# An antibody Fv against an anti-sigma factor antagonist

The target is an anti-sigma factor antagonist from Armatimonadota, possibly a single domain of it: MNAAQLTVNNRPTDKGALIEAVGEVDLTTVGQLREPVLEAVNNGSKSAVIVDLSRVDFIDSAGLALLVEARKRLAPDARPLHILLTPGRQPERVLRLGRFDTIMNLAYDFADIA

The starting binder is an antibody Fv: VH: QVQLQESGPGLVKPSETLSLTCTVSGGSISSSGVYWGWIRQPPGKGLEWIGSIFDGDITLYNPSLKSRVTISVDTSKNQFSLKMNSMTAADTAVYYCARSRQLDPSEPFSIKNIAFDYWGQGTLVTVSS VL: QSALTQPPSVSGAPGQRVAISCTGSSADPEDYGSVHWYQQLPRTAPKLLIYGNSKRPSGVPDRFSGSQSGTSASLVITGLQPEDEADYFCQSLDLTIFSLVFGTGTKVTVL

A model of the two together, with the target as the first chain:
Amino acid sequence: MNAAQLTVNNRPTDKGALIEAVGEVDLTTVGQLREPVLEAVNNGSKSAVIVDLSRVDFIDSAGLALLVEARKRLAPDARPLHILLTPGRQPERVLRLGRFDTIMNLAYDFADIA
Amino acid sequence: QVQLQESGPGLVKPSETLSLTCTVSGGSISSSGVYWGWIRQPPGKGLEWIGSIFDGDITLYNPSLKSRVTISVDTSKNQFSLKMNSMTAADTAVYYCARSRQLDPSEPFSIKNIAFDYWGQGTLVTVSS
Amino acid sequence: QSALTQPPSVSGAPGQRVAISCTGSSADPEDYGSVHWYQQLPRTAPKLLIYGNSKRPSGVPDRFSGSQSGTSASLVITGLQPEDEADYFCQSLDLTIFSLVFGTGTKVTVL
């Protein structure tokens, strides 16, 4: 069909910066996610960063590397990284395969983020 | 005992597509928690991971090759395959298929721990200009 | 394209100890997964020798051992024997690109 497409919106919340992605994250689209994620990482003082992948259908190695980079940049300041997921979708399955649960916070509902 | 056997053409012309198949015997391609991979080795040189497939549908590729590589599974034939487009002389190599699985029962399987415990014997693919 | 550096060759007499280093290009050890080692005899497929930094598969002699510290890993062969003459490759996951990477390879020569 068509090339991969991605829509990204970001907004502040009382739980931190929320970056919402819809569509597919791959080498051709990851730049659209990278910009707001790294802005939130670089500009927040103590706030968490929340990347909402619950409406993402696909994520590849470029997207996974971005999440690892974000976590690495947040770690010196002990700032949380939360990833919102939908059970059974490809991003949740590939993040579990990569054991991202051991290095960042995986959640299935925004309400459960502390 | 699981055995892996590569099959496909030994000679490919520049710009053509390589198609290789790995036949699995002594085990099922559909086994859960198993990662099936393709690795290549140019003559006299080191090993390069091409890509892998997990659970029949989750693929990860070497980012430098991703634009021209597809790995797929045919469960009815107990096989997985590699297609690589736009072959050049730099792609001349021995191509291996390989298996990775949980080796330490006390540790969950993870891509961070992928180690290939069974390898095919390899097939030389020459790209002739 | 390899991100893991190994010495090109090491040598030893029978009975001696040799060590092979495997070093990532990143200074951050969290950029890599567990390190595995493969032995490749001439004109054969690689064989898994060490996995999970230090664990031996069944059938691998205990004179082969692995360790990891920081961004560097080491394969040690004690009691070197003529049949150990082979190429040795390390392998890990590079998390900065999310790709499995192999080391540059080390030829072990038994004198």

Binder residues carry HC (heavy chain) or LC (light chain), and numbering runs sequentially along each chain, not by an antibody scheme. Every structure and outcome here is a computed view of the interface, not a laboratory measurement.

The site is largely helical. At the start, HC Phe54, HC Phe109 and HC Ile111 gather around target Leu97, while LC Phe98 rests against target Ser61, Leu64 and Phe100. Salt bridges join HC Asp57 to target Arg93, HC Lys66 to target Asp60, and the acidic residues of CDR-L1 to target Arg71 and Lys72. Each round makes one mutation in the running best.

## The patches at target Leu64 and Val94

Round 1 modifies the binder through LC F98H, and its predicted affinity falls sharply. The phenylalanine lies against target Ser61, Leu64 and Phe100, whereas the histidine variant cannot be placed reliably on the target. A smaller, more polar ring probably suits this greasy patch poorly. The starting design remains the running best.

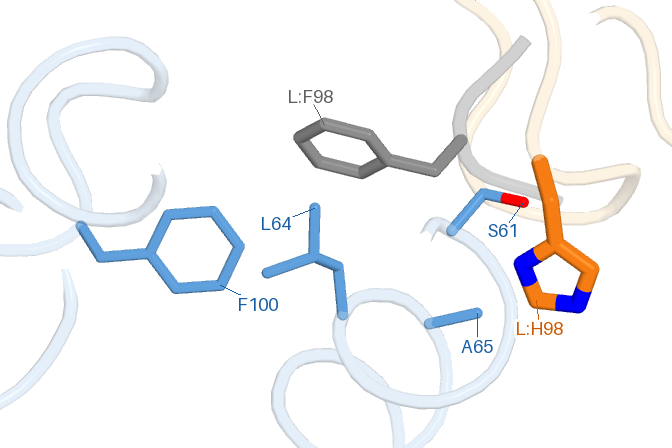
LC F98H, laid onto the earlier pose, is shown with target Ser61, Leu64, Ala65 and Phe100, with the old side chain gray, the new one orange and target residues blue. These views use one predicted model apiece and draw its polar contacts as dashes; a bond that most other predictions lack is treated as absent in the text.

In round 2, modelling HC I58L suggests better binding. The isoleucine, in CDR-H2, touches target Arg93 and Val94. Leucine keeps both and reaches target Gln90, while LC Phe98 gains a backbone hydrogen bond to target Ser61. The two side chains are the same size, so the benefit likely comes from shape, as leucine branches farther from the backbone. The mutation is carried forward.

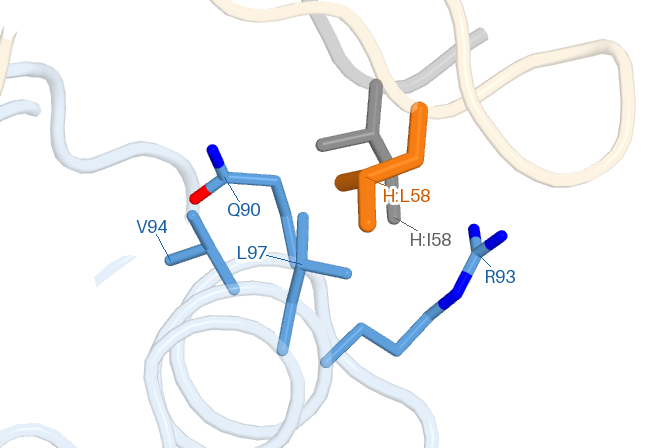
HC I58L is shown with target Gln90, Arg93, Val94 and Leu97.

## CDR-H3 and target Leu97

As a result of HC I111L in round 3, computed affinity increases. In the running best, the isoleucine leans on target Leu97 and shares a backbone-to-backbone hydrogen bond with it. Leucine preserves both interactions and also meets target Gly98, a contact the starting design has too. Glycine leaves its backbone exposed, and leucine may cover that surface more comfortably. This mutation is kept.

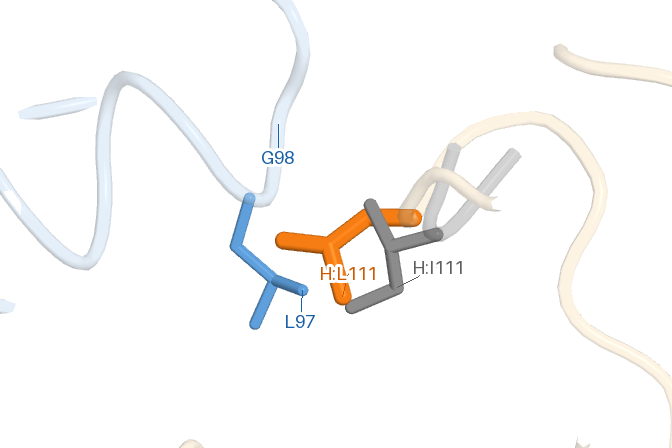
HC I111L is shown with target Leu97 and Gly98.

In round 4, the HC L111E variant's modelled grip is far looser than before. Glutamate retains the hydrogen bond and the contact with target Leu97 but leaves target Gly98. Putting a carboxylate against a nonpolar surface strips away water without offering a partner charge, which plausibly accounts for the loss. Leucine stays.

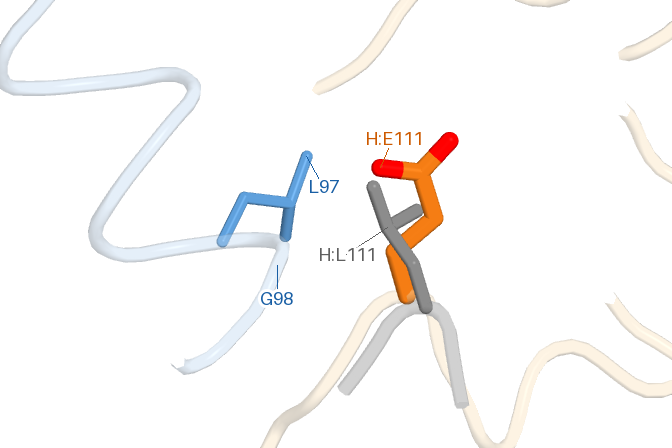
HC L111E is shown with target Leu97 and Gly98.

Put simply, HC P105F in round 5 is predicted to make the binder stick much less tightly. Neither residue touches the target consistently, although HC Leu111 loses target Gly98. Direct contacts explain little here; the rigid proline may help shape CDR-H3. It is retained.

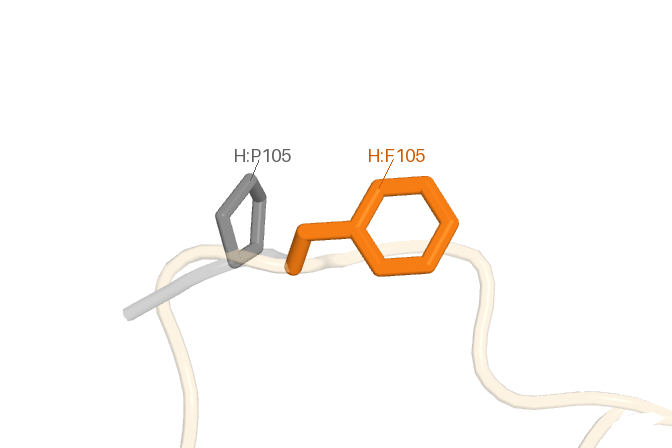
HC P105F is shown with no target residue close enough to draw.

## Around target Arg93 and Arg99

In round 6, HC D55I appears to compromise predicted binding severely. The aspartate, in CDR-H2, only grazes target Arg93, yet the isoleucine variant has no dependable bound position. The negative charge may complement the arginine from a distance, or the aspartate may support the loop's turn. The mutation is dropped.

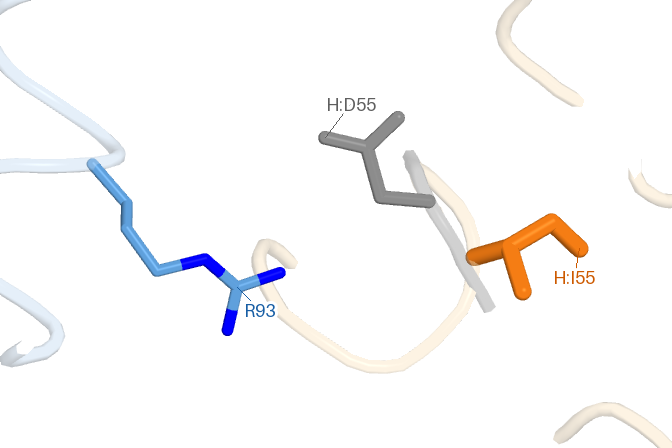
HC D55I, laid onto the earlier pose, is shown with target Arg93.

Round 7 alters CDR-H3 through HC F109V, and expected affinity holds about steady. The phenylalanine presses on target Leu97, while the smaller valine merely brushes target Arg99. Elsewhere, HC Pro108 settles against target Arg99 and LC Asp28 against target Lys72, but HC Leu111 loses target Gly98. These gains and losses may cancel. The running best keeps its phenylalanine.

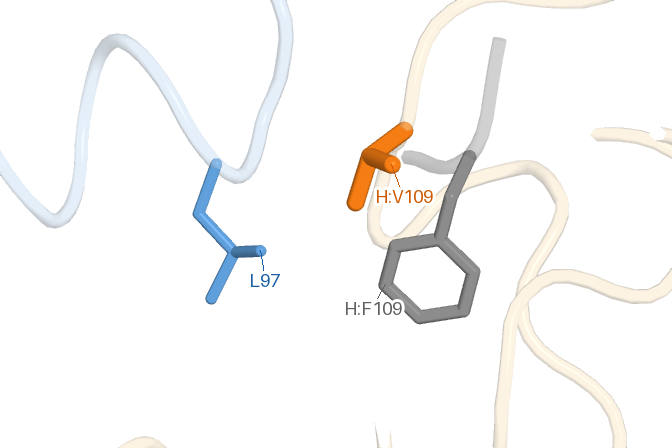
HC F109V is shown with target Leu97.

Evaluating HC S110R in round 8 suggests poorer binding in the model. Serine sits against target Arg99, and arginine touches both that residue and target Gly98. The wider contact brings two positive side chains together, so repulsion may outweigh the added packing. Serine stays.

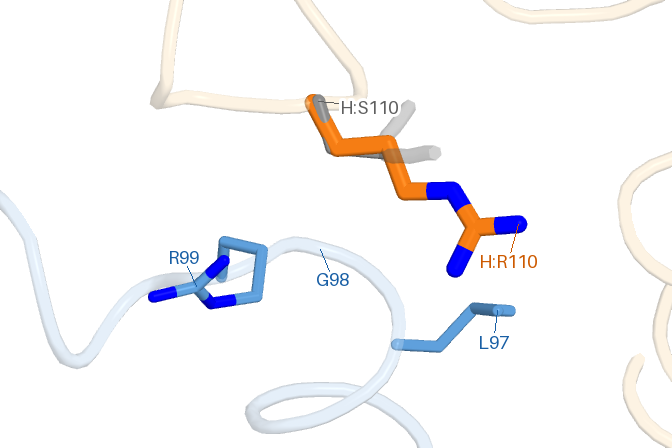
HC S110R is shown with target Leu97, Gly98 and Arg99.

## Around target Ser61

With HC Y61D in round 9, predicted affinity decreases. The CDR-H2 tyrosine hardly reaches target Ser61, whereas the aspartate forms a backbone hydrogen bond with it. That bond does not explain a loss. One possibility is that a new negative charge is unwelcome near target Asp60. The mutation is set aside.

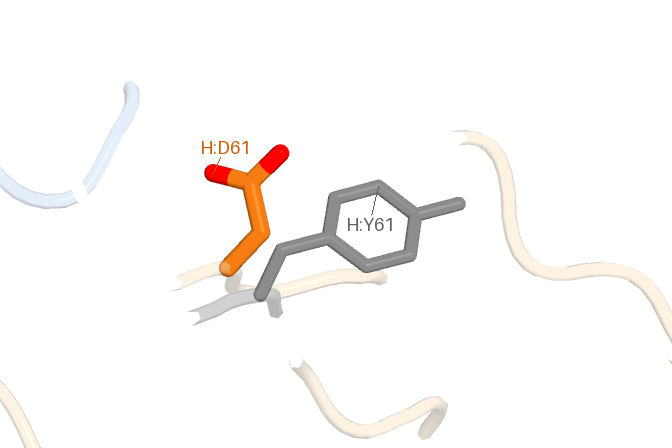
HC Y61D is shown with no target residue near enough to include.

In round 10, the LC I97L variant's computed grip is looser than before. Both side chains only skim target Ser61, and LC Leu95 gains a contact with target Val68, so the contacts offer no clear cause. The same swap helps at two HC positions, a reminder that its value depends on the surroundings. Isoleucine remains.

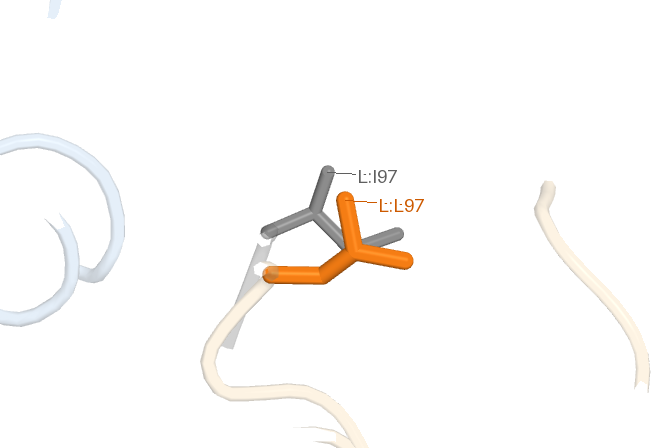
LC I97L is shown with no target residue within drawing range.

In round 11, LC F98L is expected to make the binder stick far less tightly. Leucine keeps target Leu64 but gives up target Ser61 and Phe100, and HC Leu111 slips off target Gly98. Read alongside the histidine result, this suggests that the patch needs a side chain both broad and nonpolar. Phenylalanine supplies both qualities and stays.

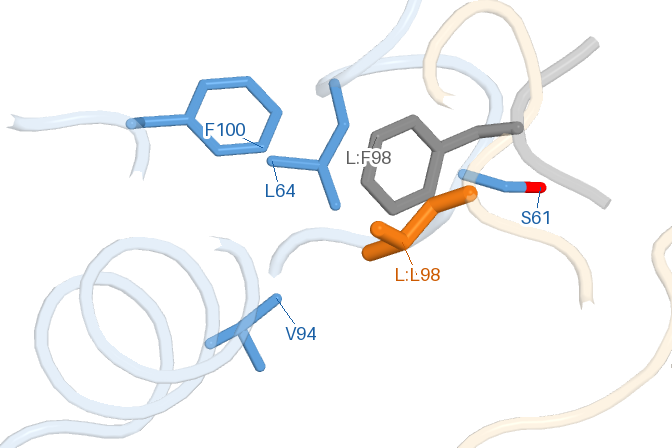
LC F98L is shown with target Ser61, Leu64, Val94 and Phe100.

## CDR-H3 and target Gly98

In round 12, HC K112F appears to boost predicted binding. The lysine has no lasting contact with the target, while phenylalanine lies on target Leu97 and Gly98. HC Tyr35 also meets target Leu97, and LC Phe98 extends to target Val68. In exchange, HC Phe109 leaves target Leu97, HC Ser110 leaves target Arg99, and HC Leu111 loses its backbone hydrogen bond to target Leu97.

The loop seems to reseat itself, so the benefit may come from the new arrangement as well as from a flat ring covering nonpolar surface. This variant becomes the running best.

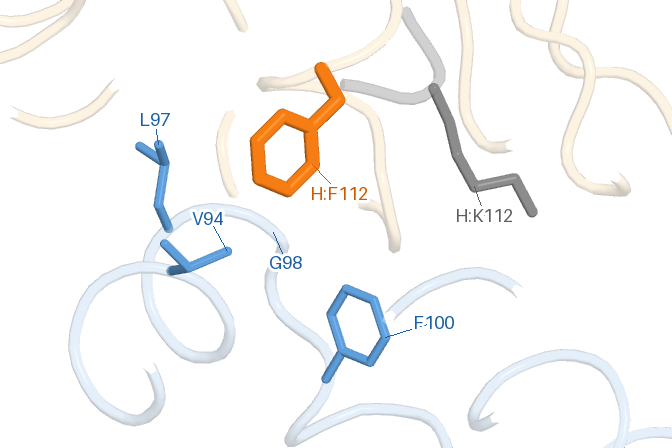
HC K112F is shown with target Val94, Leu97, Gly98 and Phe100, the old binder laid onto the new pose.

Round 13 changes the binder through HC L111P, and its modelled affinity falls. Leucine touches target Leu97, whereas proline touches target Phe100 instead. Proline is shorter, restricts the backbone and lacks an amide hydrogen, so it may disturb the loop as well as uncover part of target Leu97. Leucine is kept.

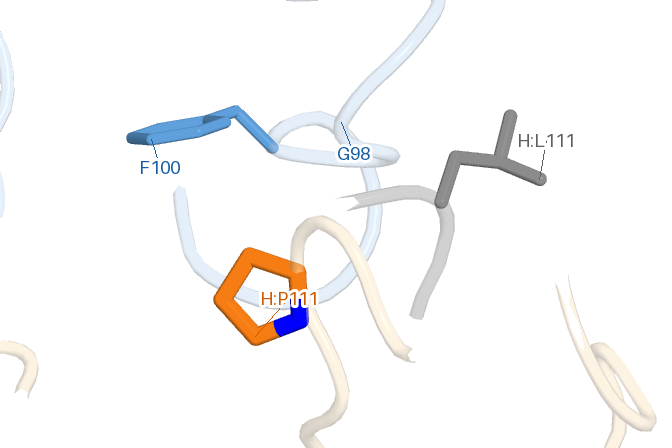
HC L111P is shown with target Gly98 and Phe100, the old binder laid onto the new pose.

In round 14, modelling HC F112V suggests poorer binding. Valine loses the ring's contacts with target Leu97 and Gly98 and makes no stable ones of its own, although HC Ser110 returns to target Arg99. Being hydrophobic is apparently not enough here without the reach of a larger side chain. Phenylalanine stays.

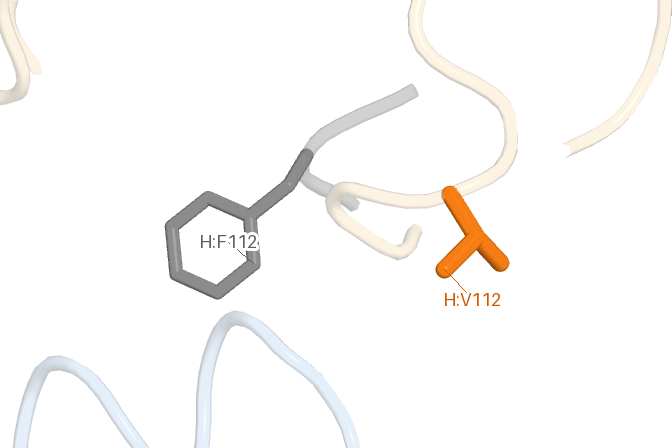
HC F112V is shown with the old binder laid onto the new pose and no target residue close enough to draw.

## CDR-H2 beside target Ser61 and Leu64

After HC Y61N in round 15, computed affinity roughly holds. Asparagine, like tyrosine, only grazes target Ser61, and HC Lys66 loses both its packing and its salt bridge with target Asp60. That bridge therefore looks dispensable in this setting. The result also fits the idea that aspartate's earlier penalty comes from charge rather than from losing the ring, though the running best differs between the two rounds. Tyrosine is retained.

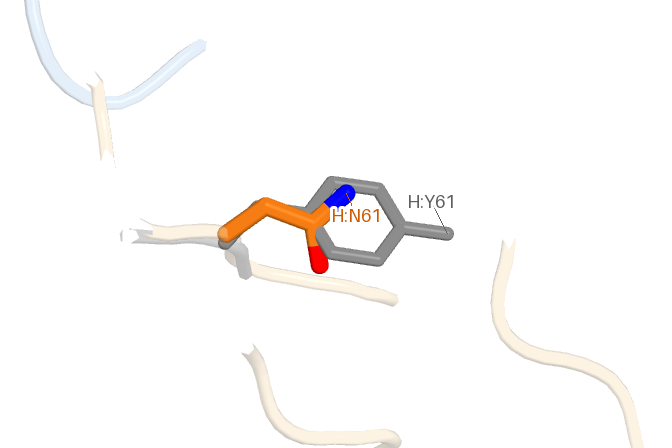
HC Y61N is shown with no target residue near enough to draw.

In round 16, the HC L60I variant's predicted grip is about as tight as before. Either side chain makes only glancing contact with target Ser61 and Leu64, so moving the branch point probably changes little. The running best is unchanged.

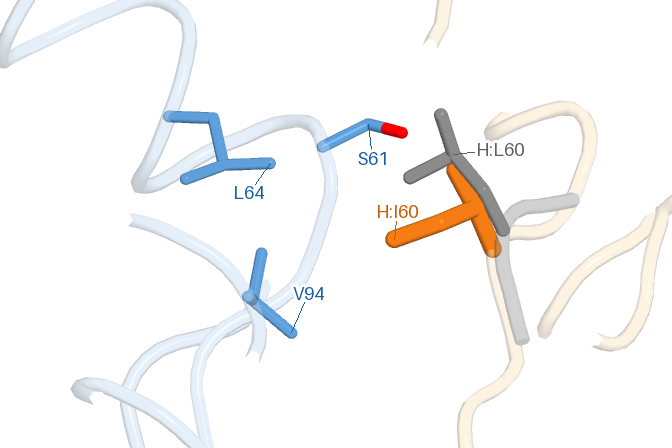
HC L60I is shown with target Ser61, Leu64 and Val94.

## The whole interface

The best design overall carries HC I58L, HC I111L and HC K112F. It is predicted to bind far better than the start, with a confidently modelled interface.

Its sequence is: VH: QVQLQESGPGLVKPSETLSLTCTVSGGSISSSGVYWGWIRQPPGKGLEWIGSIFDGDLTLYNPSLKSRVTISVDTSKNQFSLKMNSMTAADTAVYYCARSRQLDPSEPFSLFNIAFDYWGQGTLVTVSS VL: QSALTQPPSVSGAPGQRVAISCTGSSADPEDYGSVHWYQQLPRTAPKLLIYGNSKRPSGVPDRFSGSQSGTSASLVITGLQPEDEADYFCQSLDLTIFSLVFGTGTKVTVL

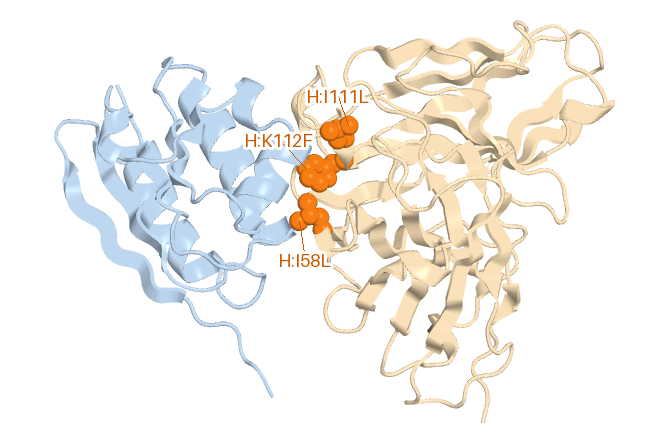
The final complex is shown with the target pale blue, the binder pale orange and the side chains that differ from the start as orange spheres.

The predictions favor a binder that covers the target's nonpolar surface with well-fitted aromatic and aliphatic side chains. In the final model, HC Tyr35, HC Phe54, HC Leu111 and HC Phe112 surround target Leu97, and LC Phe98 spans target Ser61, Leu64, Val68 and Phe100. HC Phe109 now lies against target Val68, Phe100 and Ile103 and hydrogen-bonds to the backbone of target Gly98, so its earlier tolerance of valine may no longer apply. Acidic partners complete the interface, HC Asp57 for target Arg93 and LC Asp28 and LC Asp31 for target Lys72, though no round tests them.

The favored choices are phenylalanine at LC 98 and HC 112 and leucine at HC 58 and HC 111, with HC Asp55, HC Pro105 and LC Ile97 preserved despite their sparse contacts. HC 60 and HC 61 allow some uncharged variation. The predictions argue against smaller side chains at LC 98 or HC 112, proline at HC 111, a negative charge at HC 111 or HC 61, and an arginine facing target Arg99.